A nanobody against activating signal cointegrator, swap by swap

A tryptophan lies in one strand of the site on activating signal cointegrator, offering a broad ring to any binder. The site also holds other aromatic residues, a methionine and many charged side chains.

The target sequence is: MTSERRPEVHDLKSDPIPFEDAWSGSKKAEVRVNDRNFQVRDWLFVREFREGRVQDREFMARITHIQSGYGLPENLVVLSFQIHEWYVEGQCVTDEQAPVADAYALDIGP

The starting nanobody is: QVQLQESGGGLEQPGGSLRLSCATSGVTSRINVMGWYRQAPGKQRELVATFYDSGDREYADFVEGRFTISRDNAKNTVYLQMNGLRPEDTAVYYCHARLISYDGESIWIYWGQGTQVTVSS

Here is the predicted structure of the unmutated complex.
């Protein structure tokens, strides 16, 4: 019997503009070199990255679909994803694992 | 109830050394990542070092080879050996862990309370 493959977590860095677009919900797909054996149901942990430094925002997303072909270079895939959790300064702002009085409010200051 | 406990912080002179430890308790899932972040007063939290369950390690550029992350798998404890300390390394150092359920369907992130590192002449 072969072992069942379980979902993996892929750590990615994103430039600020595409990060913000994903964070806000405008961007729902990621183009990447398929060098990590991405599979549907794997997780993406995406860190905002600017000028060589990880910033204070991250999100955790689930891969829902993987597209290849259709004129894409053979080493590229389009990863469709759905964000499950958003983090600011390491605190989940939308999840049960950070249960404050308003777990869905962003702590971005006044 | 997963808990991360940092230790090993303190006051040191420039050029000195400290070794931080982060012990875990209450873990019933696989630890996918352990690592260290730091936050100086008035600054954003920043990644220092990451130890992946693959054995791979990652360091921020500012570490410049001065720090080494390691893990004792038997104890689920991660260490940060800090050599060549500089005043700009002064910060609260936070341990973090990313856990994943054995079926891969649930992910949790936990943080320690932090340990103060102060480097001054």
């Amino acid at each position: 019997m072969t072992s069942e493959r379980r979902p993996e977590v892929h750590d990615l860095k994103s430039d600020p503009i595409p990060f913000e677009d994903a964070w806000s919900g405008s961007k729902k797909a990621e183009v990447r070199v398929n060098d990590r054996n991405f599979q549907v149901r794997d997780w993406l942990f995406v860190r905002e990255f600017r000028e060589g430094r990880v910033q204070d925002r991250e999100f955790m997303a689930r891969i829902t679909h993987i597209q290849s072909g259709y004129g894409l270079p053979e080493n590229l895939v389009v990863l469709s994803f759905q964000i499950h959790e958003w983090y600011v300064e390491g605190q989940c702002v939308t999840d049960e694992q950070a249960p404050v009085a308003d777990a869905y409010a962003l702590d971005i200051g006044p | 109830q997963v808990q991360l406990q940092e230790s090993g912080g303190g006051l040191e002179q420039p050029g000195g050394s400290l070794r931080l430890s982060c012990a875990t308790s209450g873990v019933t899932s696989r630890i996918n990542v352990m690592g260290w972040y730091r936050q100086a007063p008035g600054k954003q939290r920043e990644l220092v070092a990451t130890f992946y369950d693959s054995g791979d390690r990652e360091y921020a550029d500012f570490v410049e080879g001065r720090f080494t992350i390691s893990r004792d798998n038997a104890k689920n404890t991660v260490y940060l050996q800090m050599n060549g300390l500089r005043p700009e390394d002064t910060a609260v150092y936070y341990c973090h862990a990313r856990l994943i359920s054995y079926d891969g369907e649930s992910i949790w992130i936990y943080w320690g309370q932090g340990t103060q590192v102060t480097v001054s002449s």

Every structure and every statement about binding here is a computed prediction, not a measurement. Numbering runs sequentially along each chain, with no antibody scheme. Swaps are always in the binder, and the residues they touch are the target's. Each trial modifies the best design so far, called the parent.

The first trial makes N32F in CDR1, where asparagine only grazes the target's Val9, and I107Y in CDR3, where isoleucine rests against Trp43 and Met60. Modelling suggests better binding, and this becomes the parent. The binder shifts, Phe32 meets Val9, Phe45 and Met60, and Tyr107 adds Glu85 to the old contacts. Both rings probably bury more of this greasy surface.

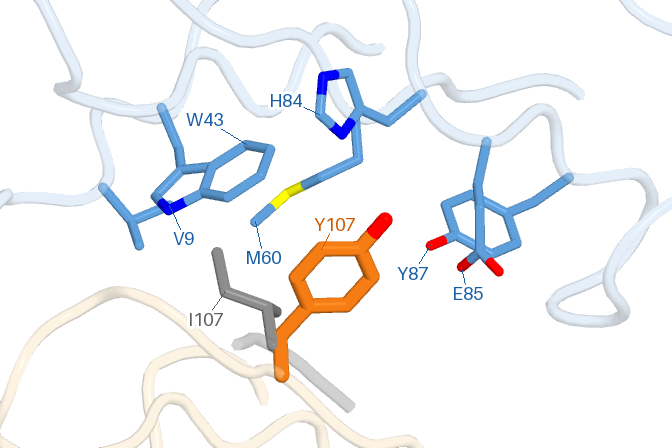
I107Y beside target Trp43, Met60 and Glu85, with the old side chain gray, the new orange and the target blue. In every panel, a dashed line is a polar contact in that particular model; only those that persist from model to model count as bonds in the text.

Next come R30Y, V33I, R98F and I100L. Binder Arg30 pairs with the target's Glu8, Val33 touches Phe45, Arg98 lies against Phe45 and Tyr87 while pairing with Glu58, and Ile100 meets Val9 and Trp43. The predicted call is reduced binding. Both salt bridges go and Leu100 misses Trp43, any of which could contribute.

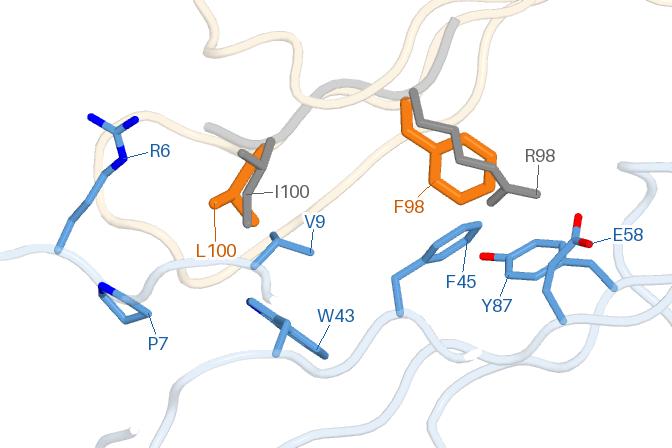
R98F and I100L among target Val9, Trp43, Phe45, Glu58 and Tyr87.

The third trial combines F32N, Y52R, I100M and G104P. Besides the contacts of binder Phe32 and Ile100, this involves Tyr52 of CDR2, against the target's Asp11, Phe45 and Arg47, and Gly104, whose backbone hydrogen-bonds to Trp43. Incorporating these is expected to cut affinity sharply. No reliable pose emerges, so the cause stays open, though proline constrains a backbone and lacks its NH donor.

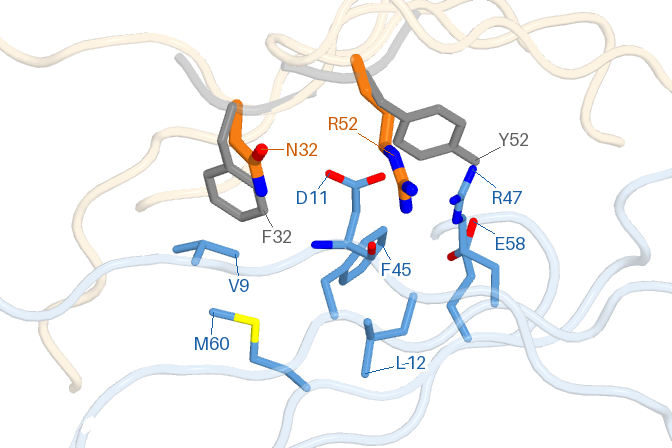
Y52R and F32N laid onto the parent's pose, near target Val9, Asp11, Phe45 and Arg47.

F32A comes with D56H, Y102W and D103F. Binder Phe32 covers the greasy patch, Asp56 pairs with the target's Arg47, and Tyr102 and Asp103 skim Arg6. The computed verdict is greatly reduced binding. The placement is too uncertain to read, but alanine could hardly cover what phenylalanine does.

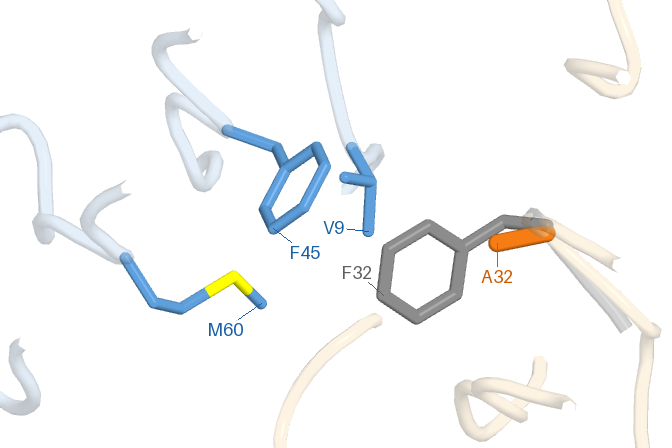
F32A laid onto the parent's pose, near target Val9, Phe45 and Met60.

Y52G and Y107G remove the binder's rings from the target's Phe45 and Trp43 regions, respectively. Predicted binding trails the parent's by far. Gly52 just brushes Asp11 and Gly107 makes no lasting contact, so lost packing and floppier loops are plausible causes.

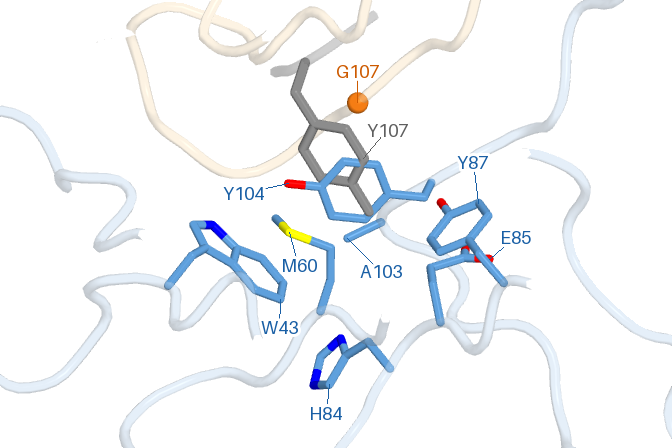
Y107G beside target Trp43, Met60 and Glu85.

G104I and E105Q alter the CDR3 stretch that hydrogen-bonds to the target's Trp43 and forms salt bridges with Arg41 and Arg62. Should they be adopted, the target is predicted to be held much more weakly. No dependable pose results. Glutamine lacks the charge those arginines attract, and isoleucine may not tolerate glycine's backbone shape.

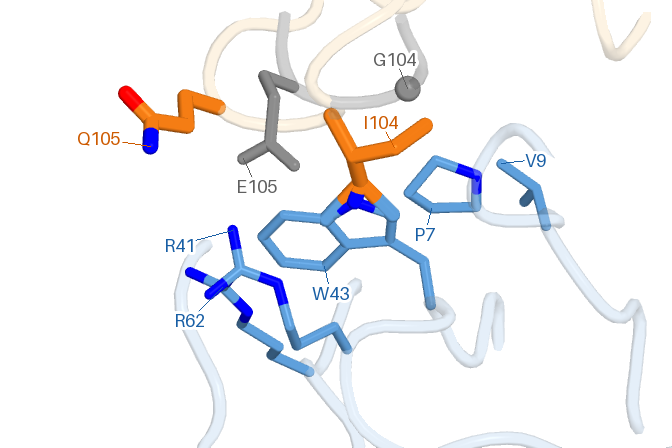
G104I and E105Q near target Arg41, Trp43 and Arg62.

V33A and R98H shorten binder side chains that both touch the target's Phe45. Modelling suggests poorer binding. Ala33 hardly reaches that ring, while His98 trades the salt bridge to the target's Glu58 for a hydrogen bond. Thinner packing may be part of the cost.

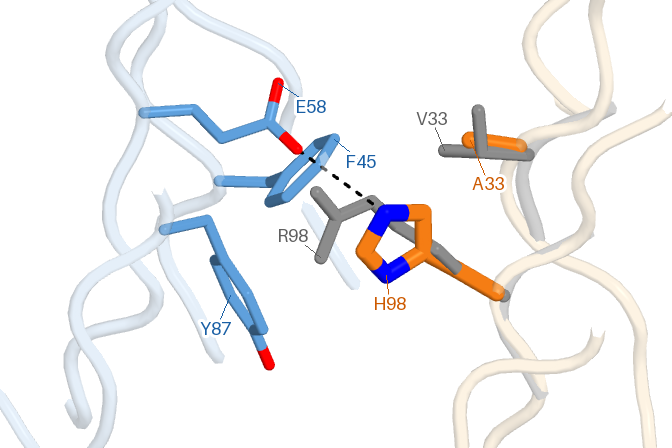
R98H and V33A near target Phe45, Glu58 and Tyr87, with the parent laid onto the new pose.

The eighth trial makes R30T, F32Y, D103S and Y107F, at the binder's Glu8 salt bridge, its two introduced rings and a light contact with Arg6 and Pro7. The predicted call is much weaker binding. The binder shifts, and Phe107 keeps its neighbours while Tyr32 retains only Val9. A hydroxyl may sit awkwardly in that greasy patch.

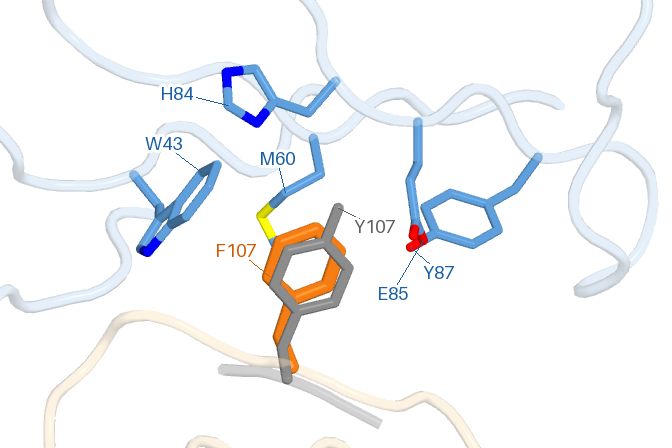
Y107F beside target Trp43, Met60 and Glu85.

E58I is paired with I100L. The binder's Glu58, in CDR2, forms a salt bridge with the target's Lys13 and lies against Phe49 and Val54, while Ile100 touches Val9 and Trp43. Incorporating both is expected to boost affinity, and they are carried forward. Ile58 gives up the bridge but keeps the nonpolar neighbours, which probably suit it better than a carboxylate. Leu100 now meets Glu8 and Val9.

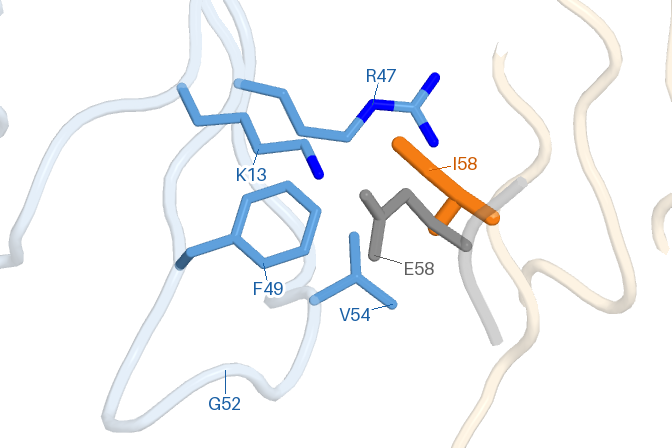
E58I beside target Lys13, Phe49 and Val54.

G104E and I109V change the glycine bonded to the target's Trp43 and an isoleucine resting on Tyr87. The computed verdict is greatly reduced binding. Val109 keeps its contact, but Glu104 leans on Pro7 without the backbone bond. Every replacement of glycine so far accompanies a large drop, hinting that the loop needs its flexibility or small size.

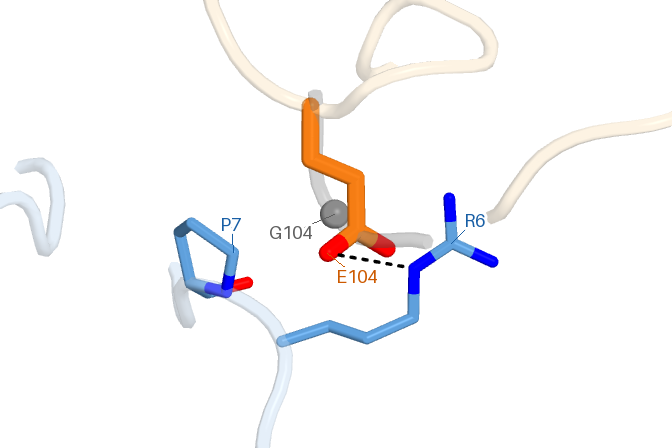
G104E near target Arg6 and Pro7.

S29G, V33L, D56S and I109Q follow. Binder Ser29 has no steady partner, Val33 touches the target's Phe45, Asp56 sits near the like-charged Asp11, and Ile109 rests on Tyr87. Predicted binding surpasses the parent's, so all four stay. Leu33 keeps Phe45, Ser56 removes the repulsion, and Gln109 hydrogen-bonds to the Gly90 backbone. Binder Arg98 also gains bonds to Tyr87 and Gly90, and Leu100 reaches Trp43. The benefit may be shared.

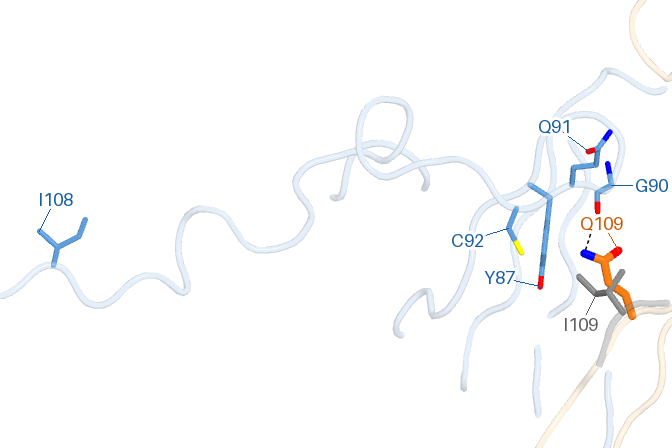
I109Q near target Tyr87 and Gly90.

L33V and Y107I restore starting residues where leucine touches the target's Phe45 and tyrosine spans Trp43, Met60 and Glu85, now hydrogen-bonding to the last. With these, the target is predicted to be held more weakly. The nonpolar contacts persist, but Ile107 loses Glu85, suggesting value in tyrosine's reach and hydroxyl.

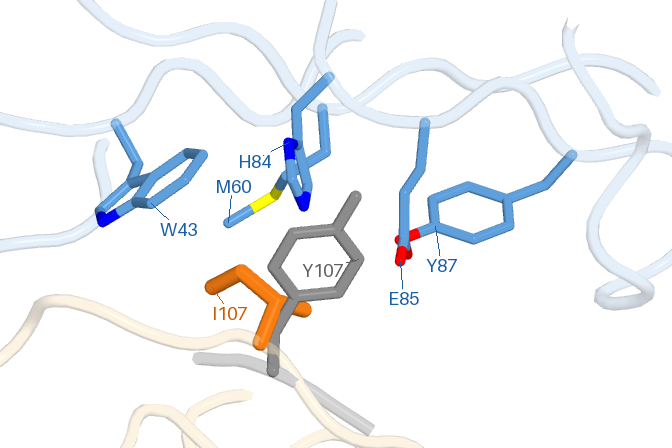
Y107I beside target Trp43, Met60 and Glu85.

L33M and L100H replace leucines that touch the target's Phe45 and its Glu8, Val9 and Trp43, respectively. Modelling suggests poorer binding. Met33 still meets Phe45, though binder Phe32 no longer does, and His100 keeps only Val9. A polar ring may fill this spot less well.

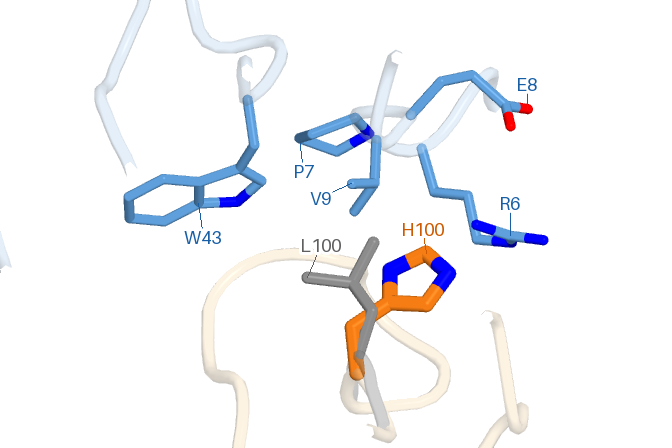
L100H near target Glu8, Val9 and Trp43.

F32N with Y107I reverses the first trial, removing the rings that flank the target's Met60. The predicted call is reduced binding. Asn32 touches only Val9, Ile107 loses Glu85, and binder Arg98 lets go of Tyr87 and Gly90. This supports the rings as a pair without separating their worth.

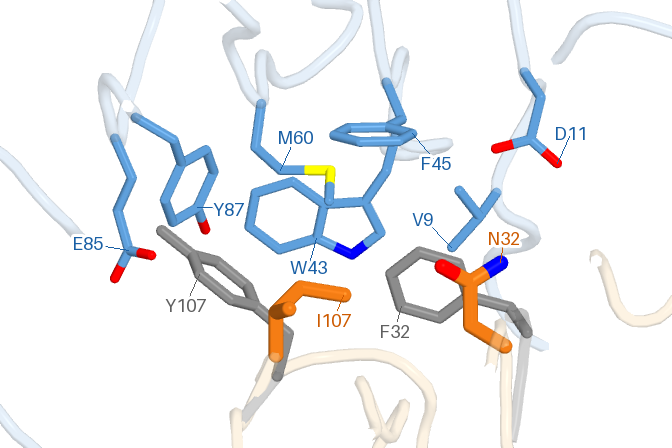
Y107I and F32N among target Val9, Trp43, Phe45, Met60 and Glu85.

F32Y and R98W alter the binder's ring on Val9, Phe45 and Met60 and its arginine bonded to the target's Glu58, Tyr87 and Gly90. Incorporating them is expected to lower affinity. Trp98 contacts Phe45, Met60 and Tyr87 but makes none of those bonds. Tyr32 bonds to the Asp11 backbone and again leaves Met60, perhaps a poor trade.

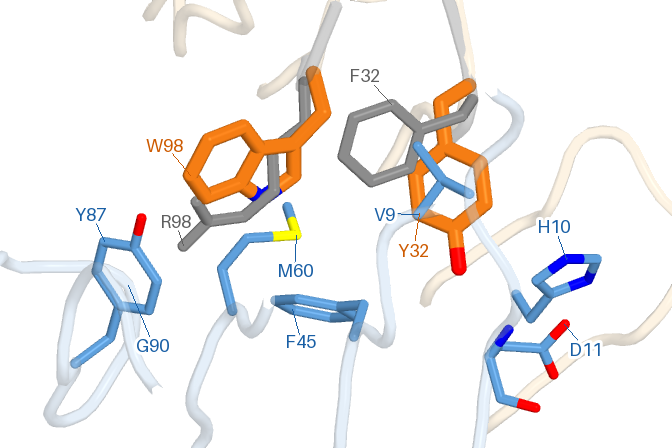
R98W and F32Y among target Asp11, Phe45, Met60 and Tyr87.

E105S and Y107N shrink the binder's partner for Arg41 and Arg62 and its ring against Trp43. The computed verdict is reduced binding. Ser105 forms no salt bridges, and Asn107 still bonds to Glu85 but loses Trp43. That hydrogen bond apparently cannot make up for the lost charge and packing.

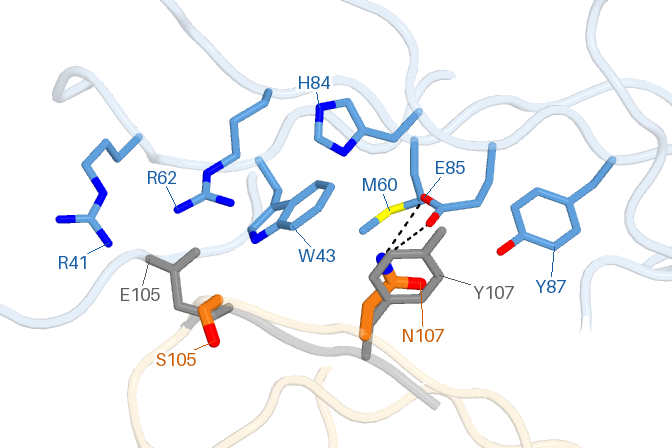
Y107N and E105S near target Arg41, Trp43, Arg62 and Glu85.

Y59F changes a binder tyrosine that skims the target's Val54, and R98L replaces the arginine bonded to Glu58, Tyr87 and Gly90. Predicted binding resembles the parent's, and the parent stays. Phe59 remains peripheral, while Leu98 nestles against Phe45 and Met60. Nonpolar burial may offset the lost bonds, so arginine seems dispensable here.

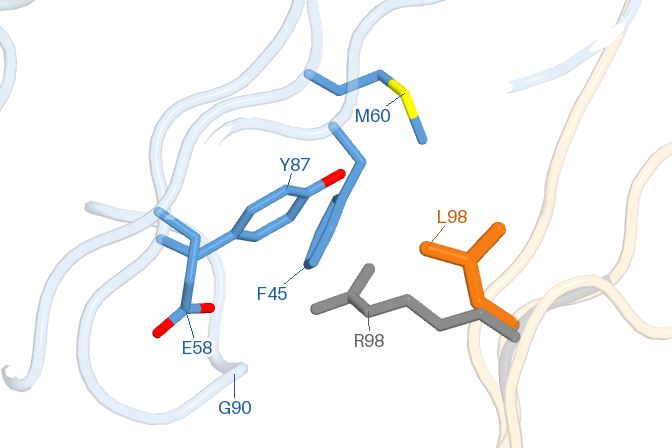
R98L among target Phe45, Glu58, Met60 and Tyr87.

The best design comes from the eleventh trial and is predicted, with a confidently modelled interface, to bind far better than the start. It carries S29G, N32F, V33L, D56S, E58I, I100L, I107Y and I109Q.

Its sequence is: QVQLQESGGGLEQPGGSLRLSCATSGVTGRIFLMGWYRQAPGKQRELVATFYDSGSRIYADFVEGRFTISRDNAKNTVYLQMNGLRPEDTAVYYCHARLLSYDGESYWQYWGQGTQVTVSS

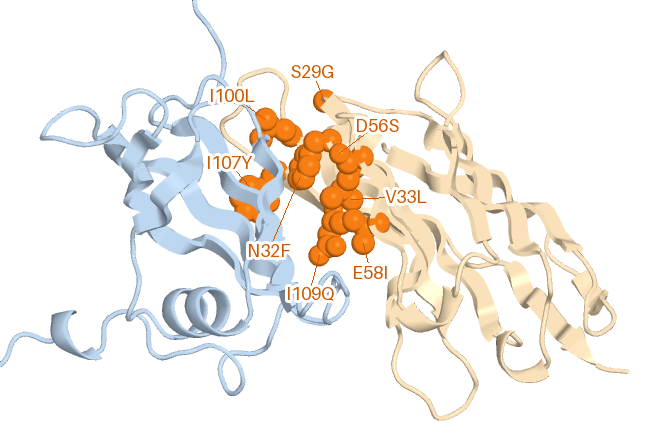
The final complex, with the target pale blue, the binder pale orange and the changed side chains as orange spheres.

The predictions favor a binder that covers the target's Val9, Trp43, Phe45 and Met60, using Phe32, Leu33, Tyr52, Leu100 and Tyr107, with Ile58 against Phe49 and Val54. Around that core they favor matched polar partners: binder Glu105 for Arg41 and Arg62, the Gly104 backbone for Trp43, the Tyr107 hydroxyl for Glu85, and Gln109 for the Gly90 backbone. Position 98 accepts arginine or leucine.

They disfavor replacing Gly104, neutralizing Glu105, shrinking the binder's interface rings, adding a hydroxyl at 32 or placing a ring at 98, and an acid at 56 near the target's Asp11 seems unnecessary. Because swaps always come in groups here, each preference remains an inference.